Interviewer: The target is a MerR family transcriptional regulator, with this sequence: MTIAEVSKKMELSTDTLRYYERIGIIPEVERSESGIRNYTDHDLVWIEFDKYMRSAGMGIESLIEYIKLYNKGDATLEARKQLLIDQRETIVNRINELKETLEKLDFKIQNYDTKMRECEKRLSKK

The starting minibinder is: ENWKERSIKSVRREIRSTARKIRALKANIARLEAKKRRSDSEDAFLSFYKFLLRNRQRNMASHRRHLIELLLE

This is the structural model for those sequences.
């Protein structure tokens, strides 16, 4: 599969695909006899993994570390799992920050109702 | 101000949890660095533990800044 075909299928620019190969988050892509990149099914699996993890907010540095560990074989399975747990904790921290913002807003809304009730009480006095 | 008290409690819990993780990582790093010879696998884990330690130290700094902001407000 050519880079143009993969770019269309994966919805990633050809520049992004070349960059991913250059920094080592996909394996080095074999060239055809004519020198054109020929992506295999194995390459596509890696591209899908990278796309998924990037969309979930995993940093490039962490993806490079994951692939480095993967290339060391099954001895690093727990280390690779710990990288995913680390990303999960990053997402949890973002959720908690949003929860804090929501609770702050809820407090302001509650205080607004109190002010409106005090305002209504004054208006009902003649 | 119940949200603020809950946020402070939560951030303090995160600081304690992160501190435990940092201590465990430092112990693992010290153990591996004390060995006169390491396998290729042990060298990979040493590098990985150092990577995780840097991440946890950044998280700790962020949690501490957040706590200070909550306490000042």
């Amino acid at each position: 599969m050519t880079i143009a075909e993969v770019s269309k299928k994966m919805e990633l620019s050809t520049d992004t695909l070349r960059y991913y190969e250059r920094i080592g988050i996909i394996p080095e892509v074999e060239r055809s006899e004519s020198g054109i990149r020929n992506y295999t099914d194995h390459d596509l699996v890696w591209i899908e993994f990278d796309k998924y993890m990037r969309s979930a907010g995993m940093g490039i540095e962490s993806l490079i570390e994951y692939i480095k560990l993967y290339n060391k074989g099954d001895a690093t399975l727990e280390a690779r799992k710990q990288l995913l747990i680390d990303q999960r904790e990053t997402i949890v921290n973002r959720i908690n920050e949003l929860k804090e913002t929501l609770e702050k807003l809820d407090f302001k809304i509650q205080n607004y109702d109190t002010k409106m009730r005090e305002c209504e009480k004054r208006l009902s006095k003649k | 101000e119940n949200w603020k008290e809950r946020s402070i409690k939560s951030v303090r819990r995160e600081i304690r949890s992160t501190a435990r993780k940092i201590r465990a990582l430092k112990a693992n790093i010290a153990r591996l660095e004390a060995k006169k010879r390491r396998s290729d696998s042990e060298d990979a884990f040493l590098s990985f533990y150092k990577f995780l330690l840097r991440n946890r130290q950044r998280n700790m700094a962020s949690h501490r800044r957040h706590l200070i902001e909550l306490l000042l407000e």

Designer: All the structures and binding outcomes here are computational predictions, and none has been measured.

Interviewer: What does p.Ser10Arg/p.Asn59Arg do for the binder in the first round?

Designer: The pair is predicted to strengthen binding, and this variant becomes the template for further swaps. The starting design has no reliable placement on the target, so there are no old contacts to compare. Now Arg10, on the binder's first helix, rests against target Asn96 and forms a salt bridge with Glu100. Arg59, on the second helix, pairs with target Asp86 and Glu89 and hydrogen-bonds to Thr90 and the Asp86 backbone. Long, positive side chains plausibly suit this acidic surface, though neither swap can take the credit alone.

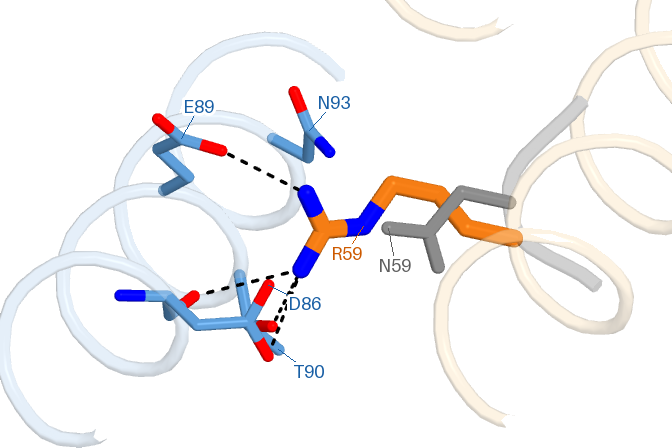
The p.Asn59Arg swap, with the old side chain in gray, the new one in orange, and target Asp86, Glu89, Thr90 and Asn93 in blue. In every panel, a dashed line is a polar contact in that particular model; some don't hold up in repeat predictions, and the text doesn't count them.

Interviewer: How does p.Trp3Gln fare, early in the first helix?

Designer: It is expected to reduce affinity, so Trp3 stays. The broad tryptophan ring lies against target Glu100, Glu103, Lys104 and Phe107, whereas glutamine reaches only Glu103. Even charged residues have nonpolar carbon stems, and a smaller, polar side chain probably leaves those stems and the phenylalanine exposed.

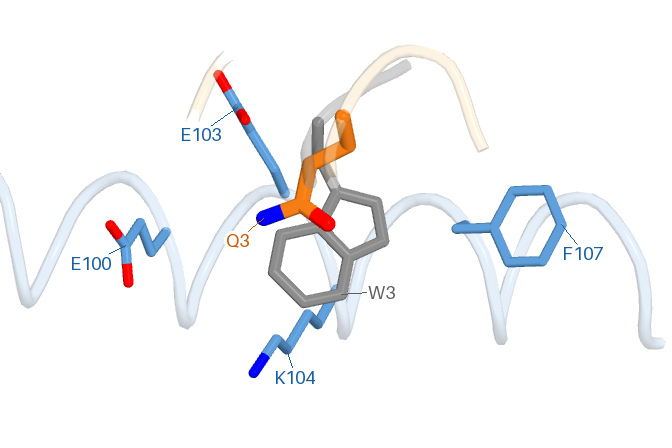
The p.Trp3Gln swap beside target Glu100, Glu103, Lys104 and Phe107.

Interviewer: And p.Phe51Val, in the second helix?

Designer: That gives a better predicted binder and the new template. Phenylalanine touches target Glu61, Ser62, Glu65 and Leu83, and valine keeps all but Leu83. Meanwhile, binder Ser47 and the backbone of binder Phe48 gain hydrogen bonds to target Glu65, and binder Arg54 meets target Glu61. Removing the bulky ring may let its neighbors settle closer.

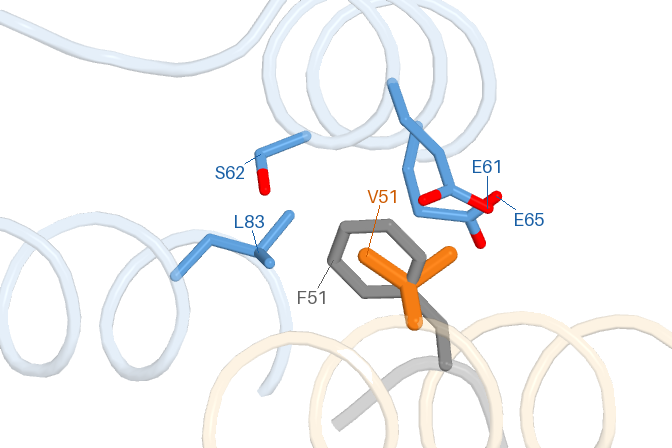
The p.Phe51Val swap with target Glu61, Ser62, Glu65 and Leu83.

Interviewer: What about p.Val51Met at the same position?

Designer: Methionine scores below valine, which is kept. It touches the same target residues, Glu61, Ser62 and Glu65, but its surroundings shift. Binder Phe45 gains contact with target Ala79, while the binder loses its hydrogen bonds from the Phe48 backbone to target Glu65 and from Asn55 to target Asp86, along with Arg54's packing against target Glu61. With both phenylalanine and methionine behind valine, the site seems to prefer a compact side chain.

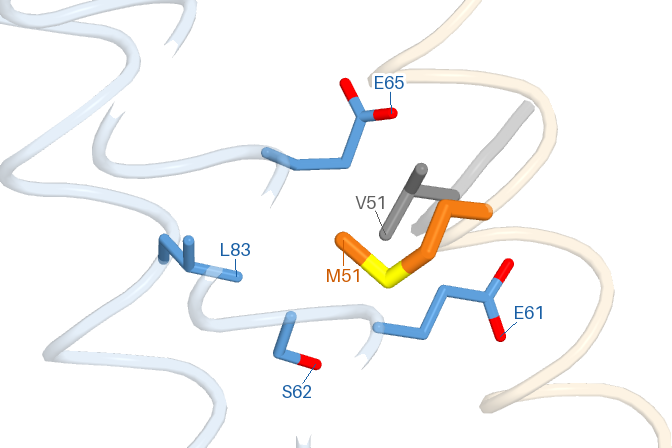
The p.Val51Met swap among target Glu61, Ser62, Glu65 and Leu83.

Interviewer: One helical turn away, what comes of p.Phe48Val?

Designer: It is expected to enhance affinity greatly, and it joins the template. Phenylalanine contacts target Leu69, Ala79, Gln82 and Leu83, with a backbone hydrogen bond to Glu65. Valine retains only the nonpolar Ala79 and Leu83. However, binder Ala44 trades target Lys72 for Leu69 and Thr76, and binder Phe45 reaches target Glu78, although binder Arg59 loses its bond to the target Asp86 backbone. My inference is that the ring props this end of the helix away from its best seat. A residue can touch more of the target and still spoil the overall fit.

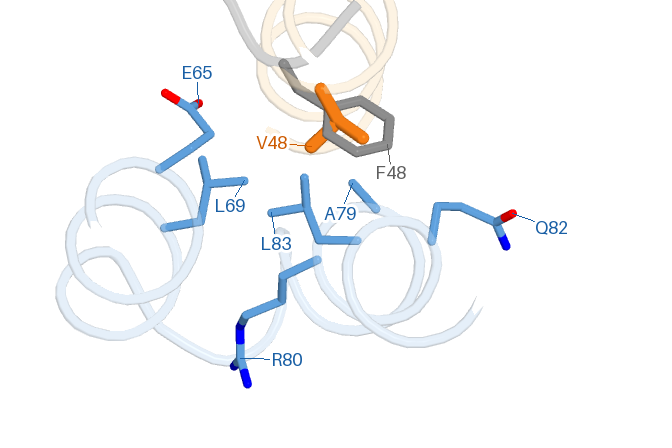
The p.Phe48Val swap with target Glu65, Leu69, Ala79, Arg80, Gln82 and Leu83.

Interviewer: How does the combination p.Trp3Tyr/p.Arg10Lys compare?

Designer: It is disfavored by the calculation, and neither swap is kept. Of the target patch that tryptophan covers, tyrosine touches only Lys104. Lysine still lies against target Asn96 but lacks arginine's salt bridge to Glu100. Binder Ser7 and His66 also lose their packing against that glutamate. Both swaps look conservative, yet each gives up contacts, and their shares of the loss cannot be separated.

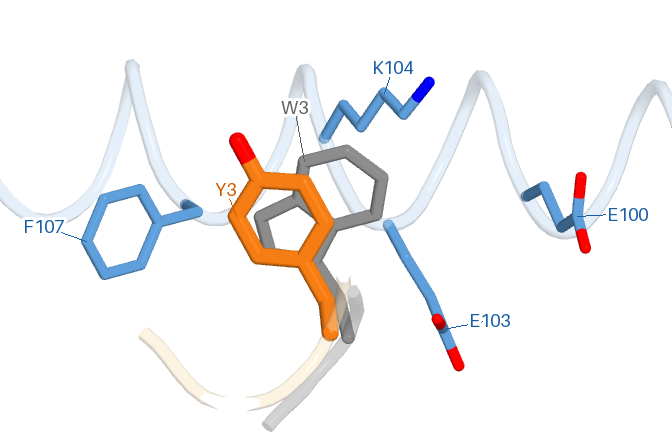
The p.Trp3Tyr swap near target Glu100, Glu103, Lys104 and Phe107.

Interviewer: What happens with p.Arg59Pro?

Designer: It is predicted to weaken binding sharply, so the template keeps Arg59. The salt bridges to target Asp86 and Glu89 and the hydrogen bond to Thr90 vanish, and proline makes no lasting contact in return. Proline also lacks the backbone hydrogen that a helix uses for internal bonding, so distortion of the second helix may add to the cost.

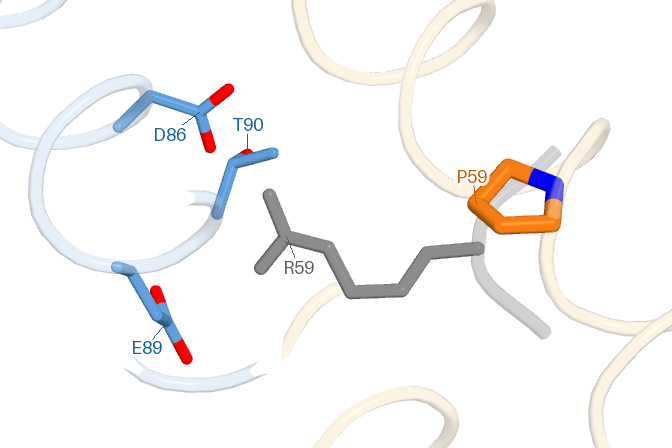
The p.Arg59Pro swap opposite target Asp86, Glu89 and Thr90.

Interviewer: Where does p.Ser47Tyr land?

Designer: It scores below the template, and Ser47 remains. Serine's small hydroxyl group hydrogen-bonds to target Glu65. Tyrosine instead leans on target Glu65 and Leu69, while binder Ala44 loses Leu69 and binder Val51 loses target Glu61 and Ser62. As at positions 48 and 51, a large ring appears to disturb its neighbors' fit.

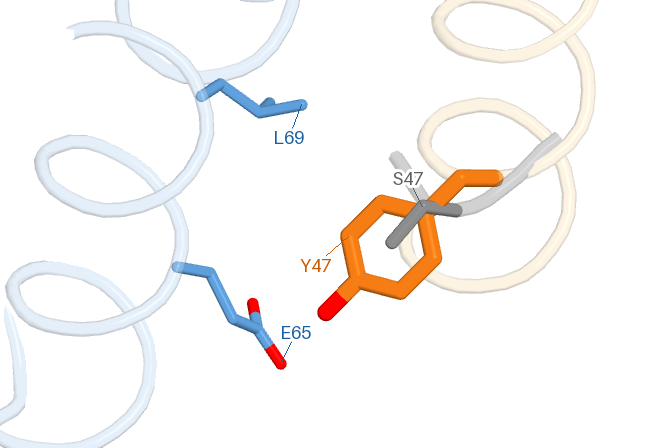
The p.Ser47Tyr swap beside target Glu65 and Leu69.

Interviewer: Back on the first helix, what is the effect of p.Ser7Lys?

Designer: The variant is a poorer predicted binder and is set aside. Serine sits against target Glu100, while lysine only grazes Glu97 and Glu100 and forms no salt bridge. Binder Arg10 gains a hydrogen bond to the target Asn93 backbone, but binder Trp3 loses target Glu100, and binder Asn55 and Arg59 lose their polar links to target Asp86. A positive charge near acidic residues apparently needs the right geometry to help.

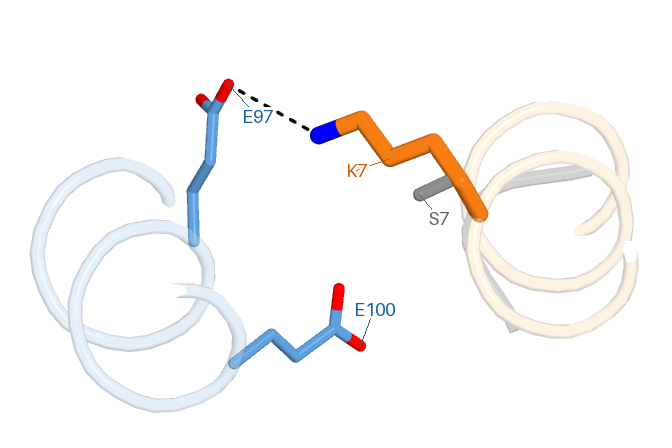
The p.Ser7Lys swap near target Glu97 and Glu100, with the old binder laid onto the new pose.

Interviewer: And the round with p.Arg10Lys/p.Ser41Phe?

Designer: Together they are expected to reduce affinity, leaving the template unchanged. Lysine adds a hydrogen bond to target Asn96 but again misses the Glu100 salt bridge. At the start of the second helix, serine only brushes target Ala75, and phenylalanine does little more, skimming Ala75 and Glu78. Binder Trp3, Ala44 and His66 also lose some packing. The missing salt bridge is a reasonable suspect in both Lys10 variants, but neither isolates it.

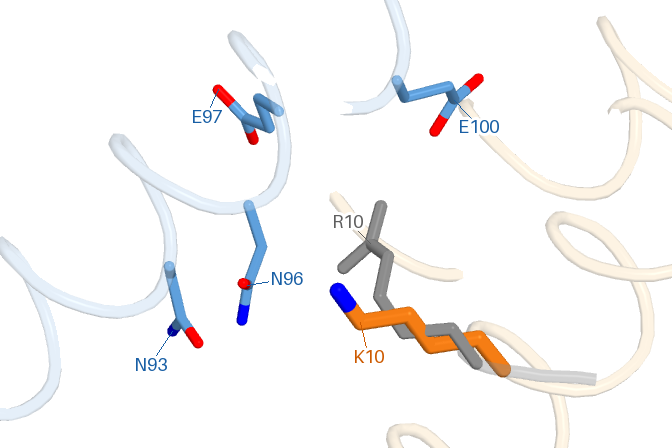
The p.Arg10Lys swap with target Asn93, Asn96, Glu97 and Glu100.

Interviewer: What does p.Glu1Ala do at the binder's tip?

Designer: Predicted binding is essentially unchanged, and the template retains Glu1. Glutamate rests against target Phe107, which alanine hardly reaches, and binder Ala44 loses target Leu69. The contact from this terminal loop seems to contribute little.

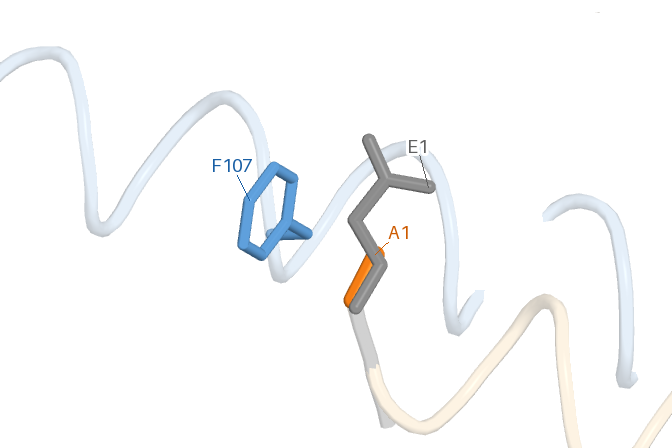
The p.Glu1Ala swap next to target Phe107.

Interviewer: How about p.Arg10Pro?

Designer: The calculation disfavors it, so Arg10 stays. Proline keeps neither the packing against target Asn96 nor the salt bridge to Glu100, and has no stable contact of its own. Binder Trp3 also slips off target Glu100 and Glu103. This could reflect the missing arginine, a disturbed first helix, or both.

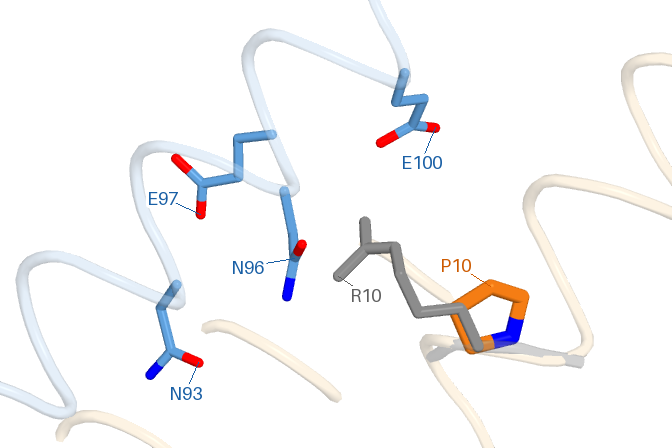
The p.Arg10Pro swap facing target Asn93, Asn96, Glu97 and Glu100.

Interviewer: What follows from p.Leu52Ser, in the second helix?

Designer: It is predicted to weaken binding, and Leu52 is retained. Leucine nestles against target Leu83 and Asp86. Serine offers a hydrogen bond to Asp86 instead, but binder Asn55 loses its own bond to that residue. Binder Val48 gains target Gln82, while binder Val51 loses target Leu83, which it touches in the current template. The new polar contact probably cannot repay the lost nonpolar cover over Leu83.

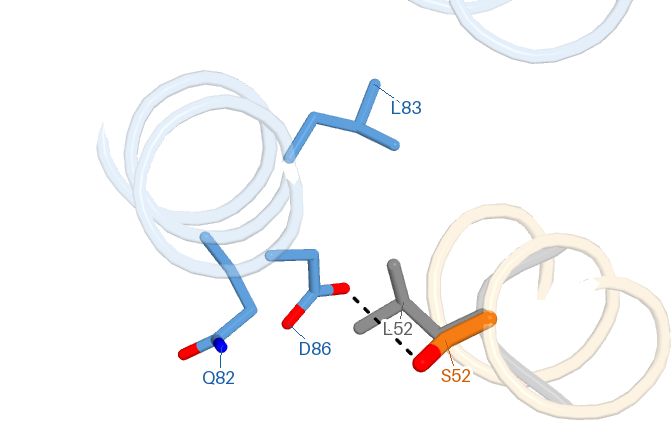
The p.Leu52Ser swap with target Gln82, Leu83 and Asp86.

Interviewer: How do the adjacent swaps p.Arg6Tyr/p.Ser7His turn out?

Designer: They score about level with the template and are not carried forward. Tyrosine gives up arginine's salt bridge to target Glu103 and finds no consistent partner. Histidine preserves serine's contact with target Glu100 and adds a hydrogen bond to Glu103, while binder Leu70 also reaches Glu100. The loss and gains may cancel, or each may simply be small.

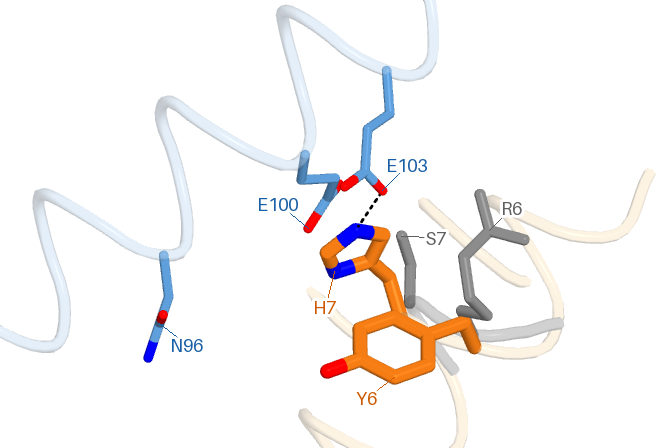
The p.Arg6Tyr/p.Ser7His swaps alongside target Asn96, Glu100 and Glu103.

Interviewer: And p.His63Ile, farther along the second helix?

Designer: Expected affinity stays about the same, so His63 remains. Histidine only skims target Asn93, and isoleucine has no persistent contact. Binder Arg59 switches from target Asp86, Glu89 and Thr90 to packing against Asn93 and a salt bridge with Glu97, and binder Glu14 gains a hydrogen bond to Asn93. The arginine's new acidic partner may compensate for those it leaves.

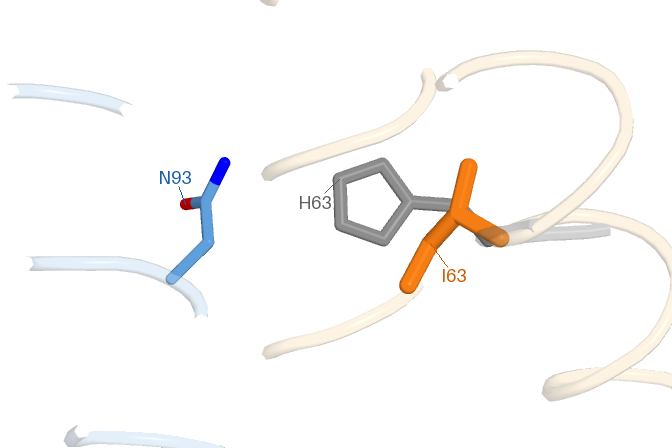
The p.His63Ile swap near target Asn93.

Interviewer: What is the result of p.Ser47Lys/p.Val48Phe?

Designer: This is a far poorer predicted binder, and the template stands. Lysine loses serine's hydrogen bond to target Glu65 and scarcely meets that residue. Phenylalanine adds target Gln82 to valine's Ala79 and Leu83, but binder Ala44 loses target Leu69 and Thr76, and binder Phe45 loses target Glu78. That undoes the gains seen with p.Phe48Val alone, so the returning ring probably explains much of the drop. Lysine's share is unknown.

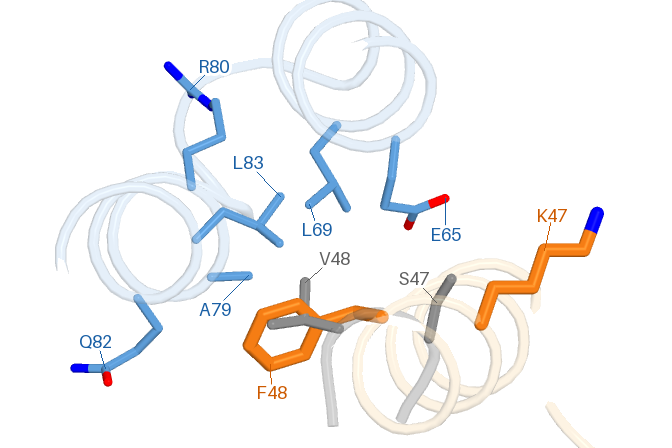
The p.Ser47Lys/p.Val48Phe swaps with target Glu65, Leu69, Ala79, Arg80, Gln82 and Leu83.

Interviewer: Which design comes out best overall?

Designer: The one carrying p.Ser10Arg/p.Phe48Val/p.Phe51Val/p.Asn59Arg. It scores far above the start and has a confidently predicted interface.

Its sequence is: ENWKERSIKRVRREIRSTARKIRALKANIARLEAKKRRSDSEDAFLSVYKVLLRNRQRRMASHRRHLIELLLE

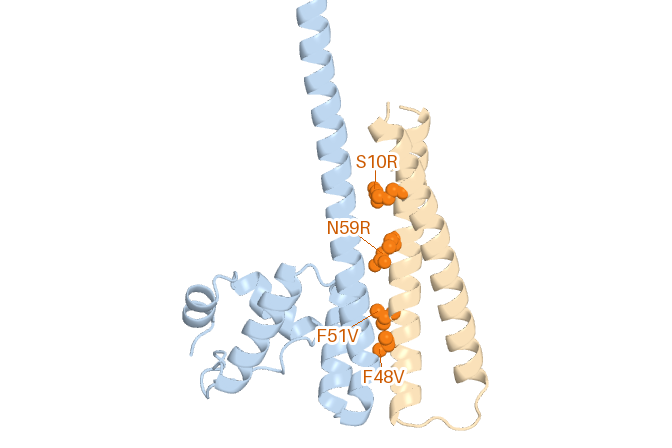
The whole final complex, with the target in pale blue, the binder in pale orange, and the side chains that differ from the start as orange spheres.

Interviewer: So what does this target want from a binder?

Designer: The predictions favor a closely seated second helix. That means compact valines at binder positions 48 and 51 and a nonpolar Leu52, all gathered around target Leu83, plus a small Ser47 that hydrogen-bonds to target Glu65. On the first helix, they favor a broad tryptophan ring at position 3, covering the target patch from Glu100 to Phe107.

They also favor well-placed arginines along the acidic surface, with binder Arg10 facing target Glu100 and binder Arg59 facing target Asp86 and Glu89. The binder's Arg54, Arg56 and Arg58 form further modelled salt bridges, though no swap tests them. Binder positions 1 and 63 appear more tolerant, as do 6 and 7 when changed together to tyrosine and histidine.

The calculations argue against bulky side chains at binder positions 47, 48 and 51, a smaller residue at 3, serine at 52, lysine at 7, and proline in place of Arg10 or Arg59. Added bulk or charge is best judged by how the whole helix then sits on the target.